Q: The target is a phosphopantetheine-binding protein from the Pseudomonas syringae group, one of the small carrier proteins that hold cargo on a flexible arm. The binder is a helical miniprotein of 76 residues.
Target sequence: MSDRTEQLKALLARELDINMADVTPESRLKELGTDLDFDGAIMNIQTEFDLIIPDKVIDGFVTVQDLINYVSKHAK
Starting binder: SRRRALFRELRRIVMEMAELQNVSQDFIYKYIVKPALEGEEPEELSPEEKQAIRRILRDNPELYERMREVIEELRQ

Backbone model:
Amino acid sequence: MSDRTEQLKALLARELDINMADVTPESRLKELGTDLDFDGAIMNIQTEFDLIIPDKVIDGFVTVQDLINYVSKHAK
Amino acid sequence: SRRRALFRELRRIVMEMAELQNVSQDFIYKYIVKPALEGEEPEELSPEEKQAIRRILRDNPELYERMREVIEELRQ
Repeated sequence: MSDRTEQLKALLARELDINMADVTPESRLKELGTDLDFDGAIMNIQTEFDLIIPDKVIDGFVTVQDLINYVSKHAK
Repeated sequence: SRRRALFRELRRIVMEMAELQNVSQDFIYKYIVKPALEGEEPEELSPEEKQAIRRILRDNPELYERMREVIEELRQ
């Protein structure tokens, strides 16, 4: 079982330029950073985890937990 | 929404360019896309990175033109 929660929270904090402490599972992605920074975070995640996230799935992410769930389930 | 559609198109262009040039999506985003969107120059680039950027832009004129069209619309 791979728990990537801390890895992904650190990645988001870095890519969105926010404090790690502000990144909680309940945090809403649109409130953490700009659309541009979020798009960059998605591309970093796809690169880091060798993963392609379908556009429809990306559009459905609301919280940090949604992102963690998807990446944890689909990354090797 | 139009803005979301533009970011979806941008992601598709970056993925295609990355595949064609055998570079990471993250590299293209950070060193080509984000500077163009924000008007910021990337921080220090190695000679190898500068050369890679020049090659990518030279070899993908149609993709780069599509990217610039999307960026122009996002900046409005």
How does the starting design sit on the target?

A: Nowhere definite. The modelling gives it no placement that can be trusted, so its contacts can't be listed residue by residue. Bear in mind that every structure and every verdict on binding here is calculated; none comes from an experiment.

Q: The first candidate has arginine in place of Asp26 and phenylalanine in place of Tyr29. What do those positions do?

A: Both lie on the binder's second helix, and neither has a dependable contact in the starting model. The candidate is predicted to bind more weakly, so the starting design remains the best design so far. The new side chains have no reliable placement either, so the contacts can't say why.

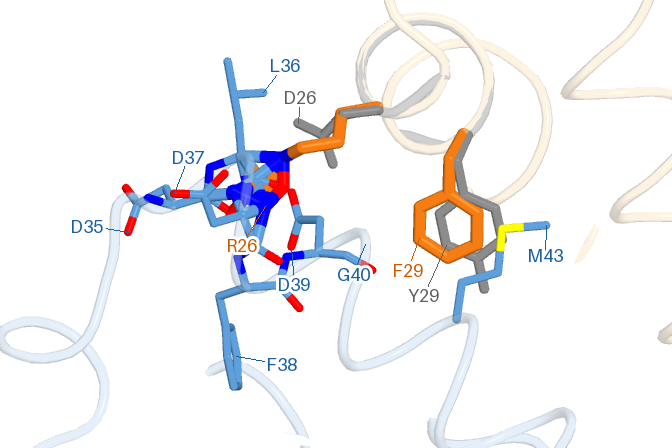
Arginine in place of Asp26 and phenylalanine in place of Tyr29 (old side chains gray, new ones orange), near target residues Asp35, Leu36, Asp39 and Met43 (blue), with the old binder laid onto the new pose. Only one of the repeated predictions is pictured each time, with dashes for its possible hydrogen bonds; only those that persist from model to model count as bonds in the text.

Q: Next, leucine in place of Ser24 and isoleucine in place of Gln25?

A: Ser24 is in the loop before the second helix and Gln25 is at the start of that helix. Their partners are unknown. Predicted binding is reduced, and neither change is kept. Both swap a polar side chain for a greasy one, but without a settled pose it is unclear whether that matters.

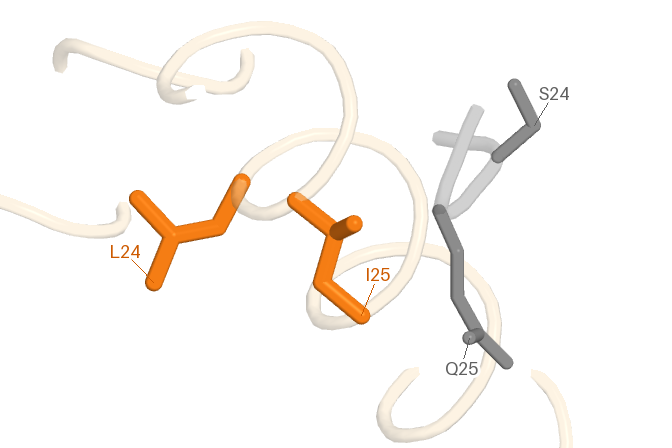
Leucine in place of Ser24 and isoleucine in place of Gln25, with the old binder laid onto the new pose and no target residue close enough to be drawn.

Q: What about three changes together: glutamine in place of Arg11, alanine in place of Gln25 and phenylalanine in place of Tyr29?

A: Arg11 is on the first helix, the other two on the second, and none has an assigned contact. The modelled interaction gets weaker, and the starting design stands. Arg11 loses its positive charge here, which could hurt against a target this rich in acids, but the three changes can't be separated.

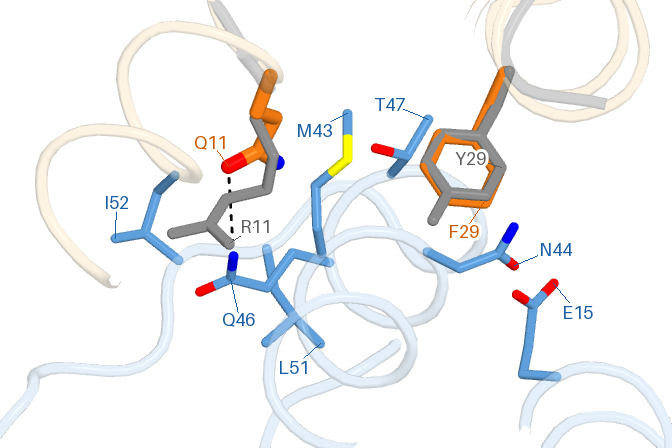
Glutamine in place of Arg11 and phenylalanine in place of Tyr29, near target residues Glu15, Met43, Asn44 and Thr47, with the old binder laid onto the new pose.

Q: And lysine in place of Gln25, on its own?

A: Gln25 still has no known partner. This candidate too is predicted to bind more weakly and is dropped. Because the change stands alone, the loss belongs to it, yet lysine finds no dependable position and the cause stays open.

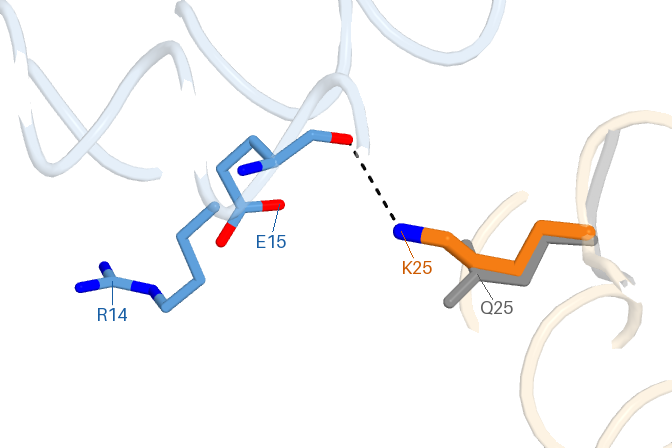
Lysine in place of Gln25, near target residues Arg14 and Glu15, with the old binder laid onto the new pose.

Q: Then phenylalanine in place of both Arg4 and Leu10, with asparagine in place of Tyr29?

A: Arg4 and Leu10 are on the first helix and Tyr29 is on the second, all without trustworthy contacts. Predicted binding is reduced again, and nothing carries forward. The model still offers no firm pose, so the loss can't be assigned to any one of the three.

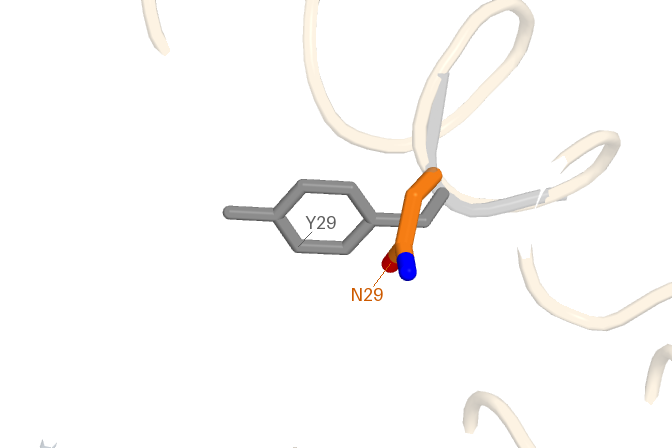
Asparagine in place of Tyr29, with the old binder laid onto the new pose and no target residue close enough to be drawn.

Q: Now a single change on the first helix: histidine in place of Phe7?

A: Phe7 has no definite contact beforehand. With histidine there, predicted binding is improved, and this becomes the best design so far. The complex also settles into a confident pose, in which His7 rests against the target's Asp35 and Asp39 and hydrogen-bonds to Asp39. A polar ring that can hydrogen-bond probably suits this acidic spot better than a purely greasy one.

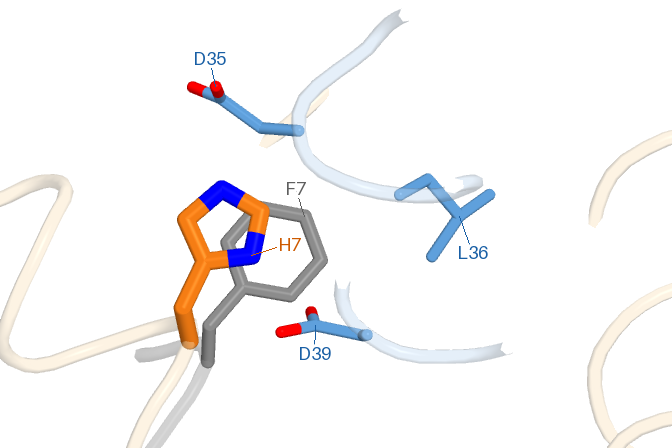
Histidine in place of Phe7, near target residues Asp35, Leu36 and Asp39.

Q: With His7 kept, what about serine in place of Tyr29?

A: Contacts can now be read. Tyr29 lies against the target's Leu36, Gly40 and Met43, and its side chain hydrogen-bonds to the backbone of Leu36. The candidate is predicted to bind far more weakly, and Tyr29 stays. The confident pose disappears as well. Serine is probably too small to replace the aromatic ring's contact.

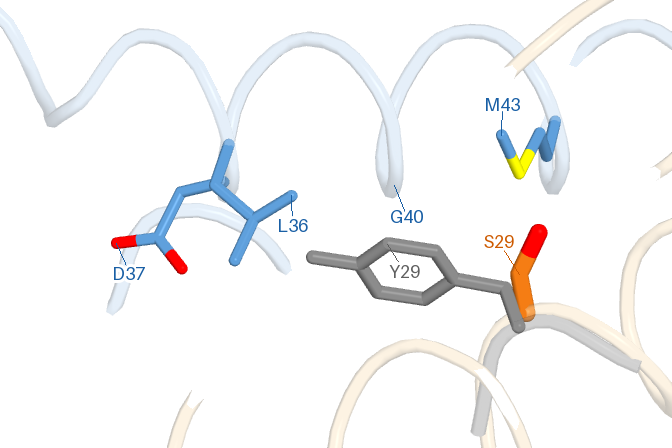
Serine in place of Tyr29, near target residues Leu36, Asp37, Gly40 and Met43, with the variant laid onto the earlier design's pose.

Q: Histidine in place of Tyr29, together with leucine in place of Lys30?

A: Tyr29 has the contacts just described, and its neighbor Lys30 forms a salt bridge with the target's Glu15. The modelled interaction gets much weaker, the pose is lost, and both changes are discarded. Leucine can't form that salt bridge, and histidine is a smaller, more polar ring than tyrosine; either could contribute.

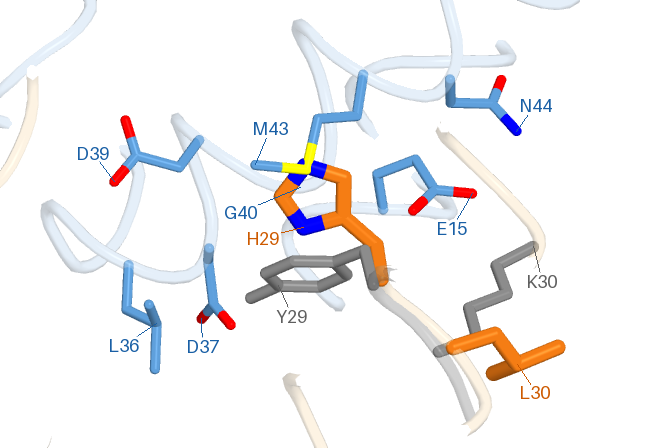
Histidine in place of Tyr29 and leucine in place of Lys30, near target residues Glu15, Leu36, Gly40 and Met43, with the variant laid onto the earlier design's pose.

Q: Back on the first helix, glutamine in place of His7 and lysine in place of Arg11?

A: His7 holds Asp35 and Asp39. Arg11 makes salt bridges with the target's Asp39, Asp55 and Asp59 and also touches Met43 and Ile58. Predicted binding is reduced sharply, so both residues stay. No confident pose survives. Lysine keeps the positive charge, so charge alone may not be enough here, though the glutamine could equally be at fault.

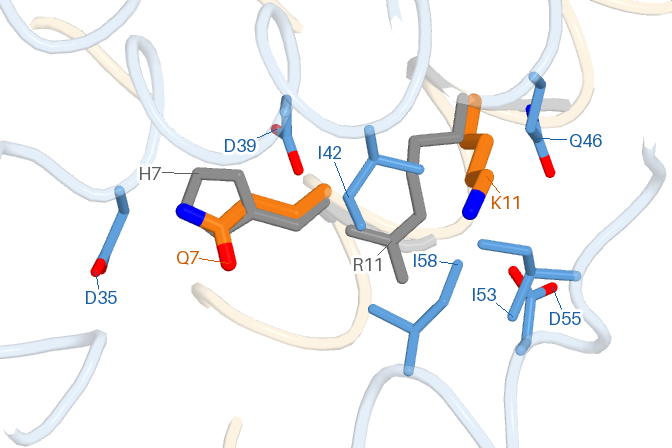
Glutamine in place of His7 and lysine in place of Arg11, near target residues Asp35, Asp39, Asp55 and Ile58, with the variant laid onto the earlier design's pose.

Q: Methionine in place of Arg4, tyrosine in place of Asp26 and serine in place of Lys30?

A: Arg4 only grazes the target's Asp59. Asp26 contacts Asn44 and Thr47, with hydrogen bonds to both, but sits near the like-charged Glu15. Lys30 pairs with Glu15. Predicted binding is essentially unchanged, so the best design so far is kept. Met4 leans on Asp59, Tyr26 adds contact with Met43 and a hydrogen bond to Glu15, and Ser30 has no lasting contact. Gains and losses may simply cancel.

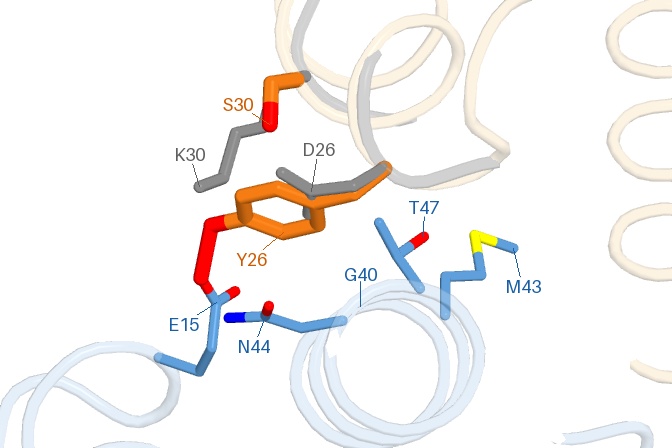
Tyrosine in place of Asp26 and serine in place of Lys30, near target residues Glu15, Met43, Asn44 and Thr47.

Q: Isoleucine in place of Arg11, with tryptophan in place of Ser24?

A: Arg11 has its three aspartate partners, while Ser24 touches Thr47. This candidate is predicted to bind far more weakly, and neither change is kept. The pose is no longer confident. Isoleucine can't pair with the aspartates, which probably matters, but the bulky tryptophan may share the blame.

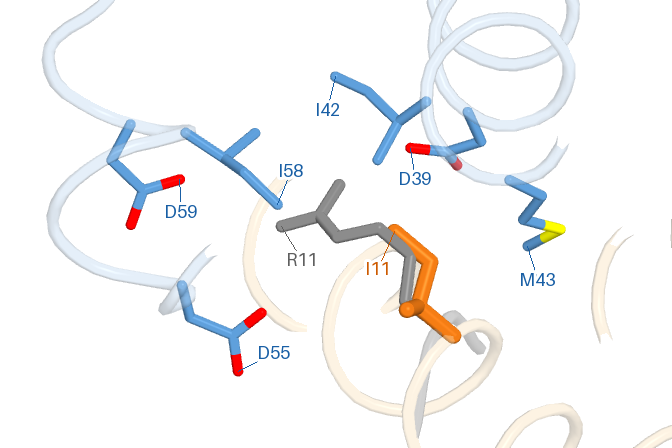
Isoleucine in place of Arg11, near target residues Asp39, Met43, Asp55 and Asp59, with the variant laid onto the earlier design's pose.

Q: Threonine in place of Val14, proline in place of Asp26 and phenylalanine in place of Tyr29?

A: Val14, on the first helix, touches Met43. Asp26 and Tyr29 have the contacts already given. The modelled interaction gets much stronger, and all three changes carry forward. Thr14 keeps its touch on Met43, Pro26 contacts Met43, Asn44 and Thr47, and Phe29 keeps the old packing and adds Asp39. Elsewhere, Met15 now reaches Met43 and Arg11 reaches Ile42, while Lys30 loses its salt bridge with Glu15. Extra nonpolar contact around Met43 may explain the gain, but no single change can be credited.

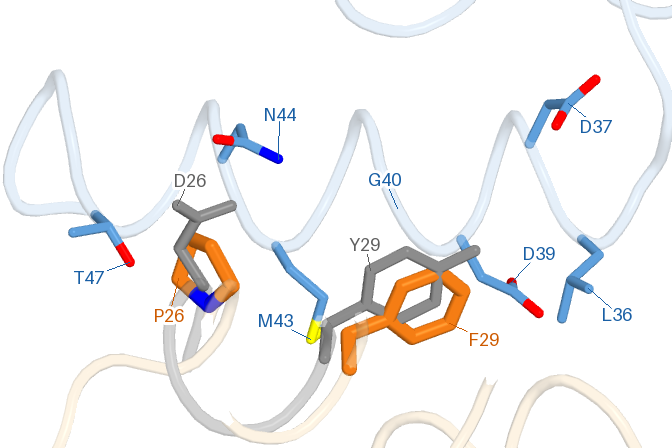
Proline in place of Asp26 and phenylalanine in place of Tyr29, near target residues Leu36, Asp39, Met43 and Thr47.

Q: On that design, arginine in place of Gln25, alanine in place of Lys34 and tyrosine in place of Glu49?

A: Gln25 touches Met43 and hydrogen-bonds to Gln46. Lys34, further along the second helix, lies against Leu36. Glu49, on the third helix, has no steady contact. Predicted binding is greatly reduced, and all three changes are dropped. The pose is lost too. Alanine is too short to replace much of lysine's contact, but the cause can't be pinned to one position.

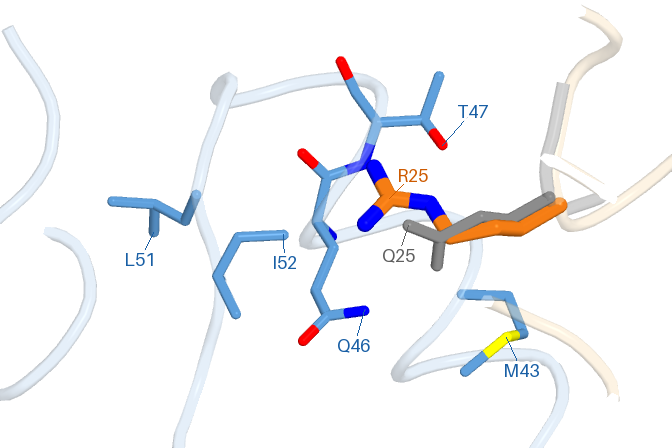
Arginine in place of Gln25, near target residues Met43, Gln46, Thr47 and Ile52, with the variant laid onto the earlier design's pose.

Q: Phenylalanine in place of His7, and proline in place of Gln25?

A: His7 hydrogen-bonds to Asp39, and Gln25 to Gln46. The candidate is predicted to bind far more weakly, so both residues stay. Yet the pose holds: Phe7 packs against Asp35, Leu36 and Asp39, and Pro25 still touches Met43. Lys34 even gains a salt bridge with Asp37. Losing polar hydrogen bonds is a plausible cause, though the surviving contacts hardly account for so large a drop.

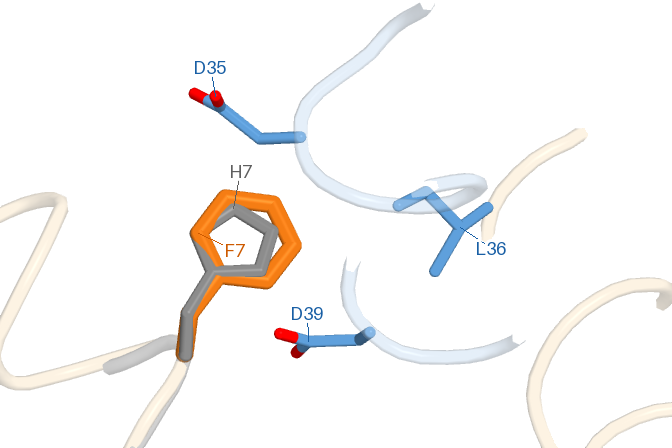
Phenylalanine in place of His7, near target residues Asp35, Leu36 and Asp39.

Q: Alanine in place of Met15, alone?

A: Met15, on the first helix, packs against the target's Met43 and Ile52. Predicted binding is reduced, and Met15 is retained. Ala15 has no steady contact, and Arg11 loses its touch on Ile42. The short side chain probably leaves greasy surface uncovered.

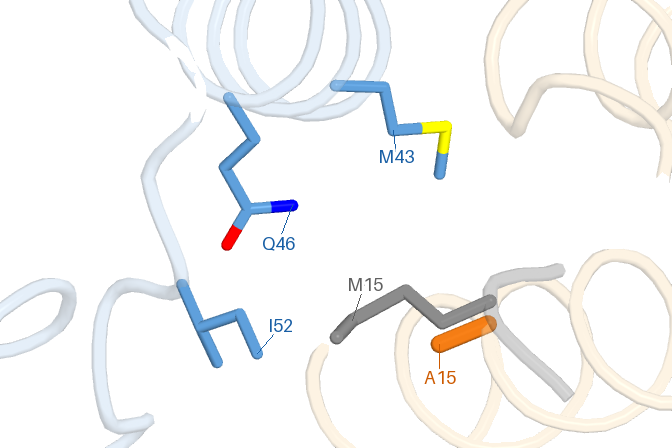
Alanine in place of Met15, near target residues Met43, Gln46 and Ile52.

Q: Alanine in place of Glu16, and valine in place of Leu37?

A: Glu16 has no steady contact, while Leu37, late in the second helix, touches Leu36. This pair is predicted to bind more tightly and becomes the best design so far. Val37 still meets Leu36 and Ala16 still touches nothing. Nearby, Lys34 gains a salt bridge with Asp37, though Glu38 now sits close to that same acid. The new salt bridge may help, but the two changes aren't separated.

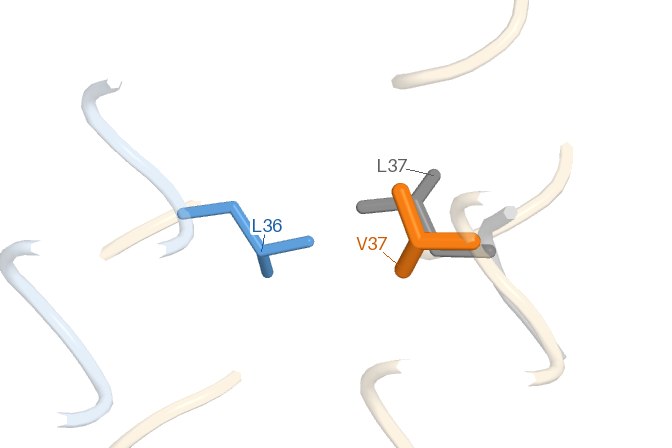
Valine in place of Leu37, near target residue Leu36.

Q: Proline in place of Gln25 again, now with valine in place of Tyr64?

A: Gln25 has its contacts with Met43 and Gln46; Tyr64, on the fourth helix, has none that last. Predicted binding is improved, and both changes are kept. Pro25 holds on to Met43 without the hydrogen bond, and Val64 stays clear of the target. Arg3 gains a salt bridge with Asp35, His7 and Lys34 now touch Leu36, and Glu38 no longer crowds Asp37. Better charge pairing is a reasonable explanation, with credit shared between the changes.

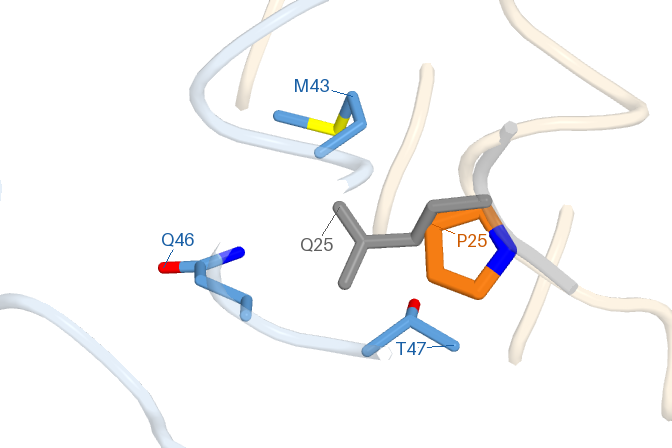
Proline in place of Gln25, near target residues Met43, Gln46 and Thr47.

Q: So which design ends up best?

A: That one, which is predicted to bind far more tightly than the starting design and has a confident modelled interface. It carries His7, Thr14, Ala16, Pro25, Pro26, Phe29, Val37 and Val64.
Final binder: SRRRALHRELRRITMAMAELQNVSPPFIFKYIVKPAVEGEEPEELSPEEKQAIRRILRDNPELVERMREVIEELRQ

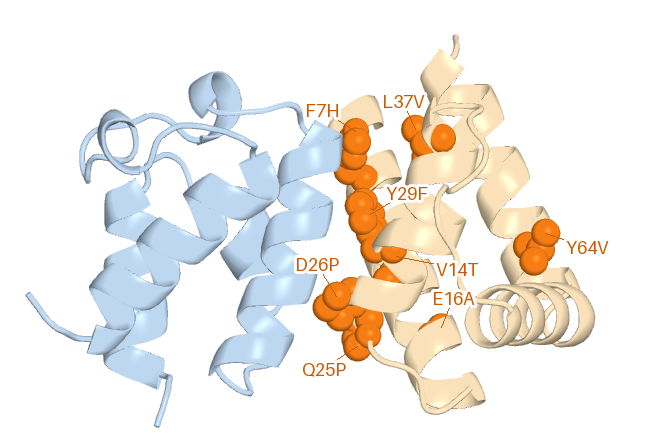
The whole final complex, with the target in pale blue, the binder in pale orange, and the side chains that differ from the start as orange spheres.

Q: What does this target want from a binder?

A: The predictions favor a first helix that brings positive charge to the target's acids. In the final model Arg3 pairs with Asp35, Arg8 with Asp59, Arg12 with Asp55, and Arg11 with Asp39, Asp55 and Asp59. Every replacement of Arg11 did worse, lysine included, but always alongside other changes. Position 7 favors histidine: its arrival alone improved the prediction, and both later replacements, each made with another change, went badly.

Around Met43 and Leu36 the need is for nonpolar contact. Position 15 wants a long, greasy side chain, since alanine alone was worse. Position 29 wants a large aromatic: serine alone was far worse, and phenylalanine serves in the final design, although it appeared in losing groups before the pose settled. Proline fits at 25 and 26 in the final setting, but its own effect was never isolated. Lys34 is worth keeping, with some doubt, for its contact with Leu36 and its pairing with Asp37.

What to avoid, on these predictions, is trimming the side chains that cover Met43, giving up Arg11, or placing acids beside Glu15 or Asp37. The salt bridge from Lys30 to Glu15 looks dispensable, as the final design does without it.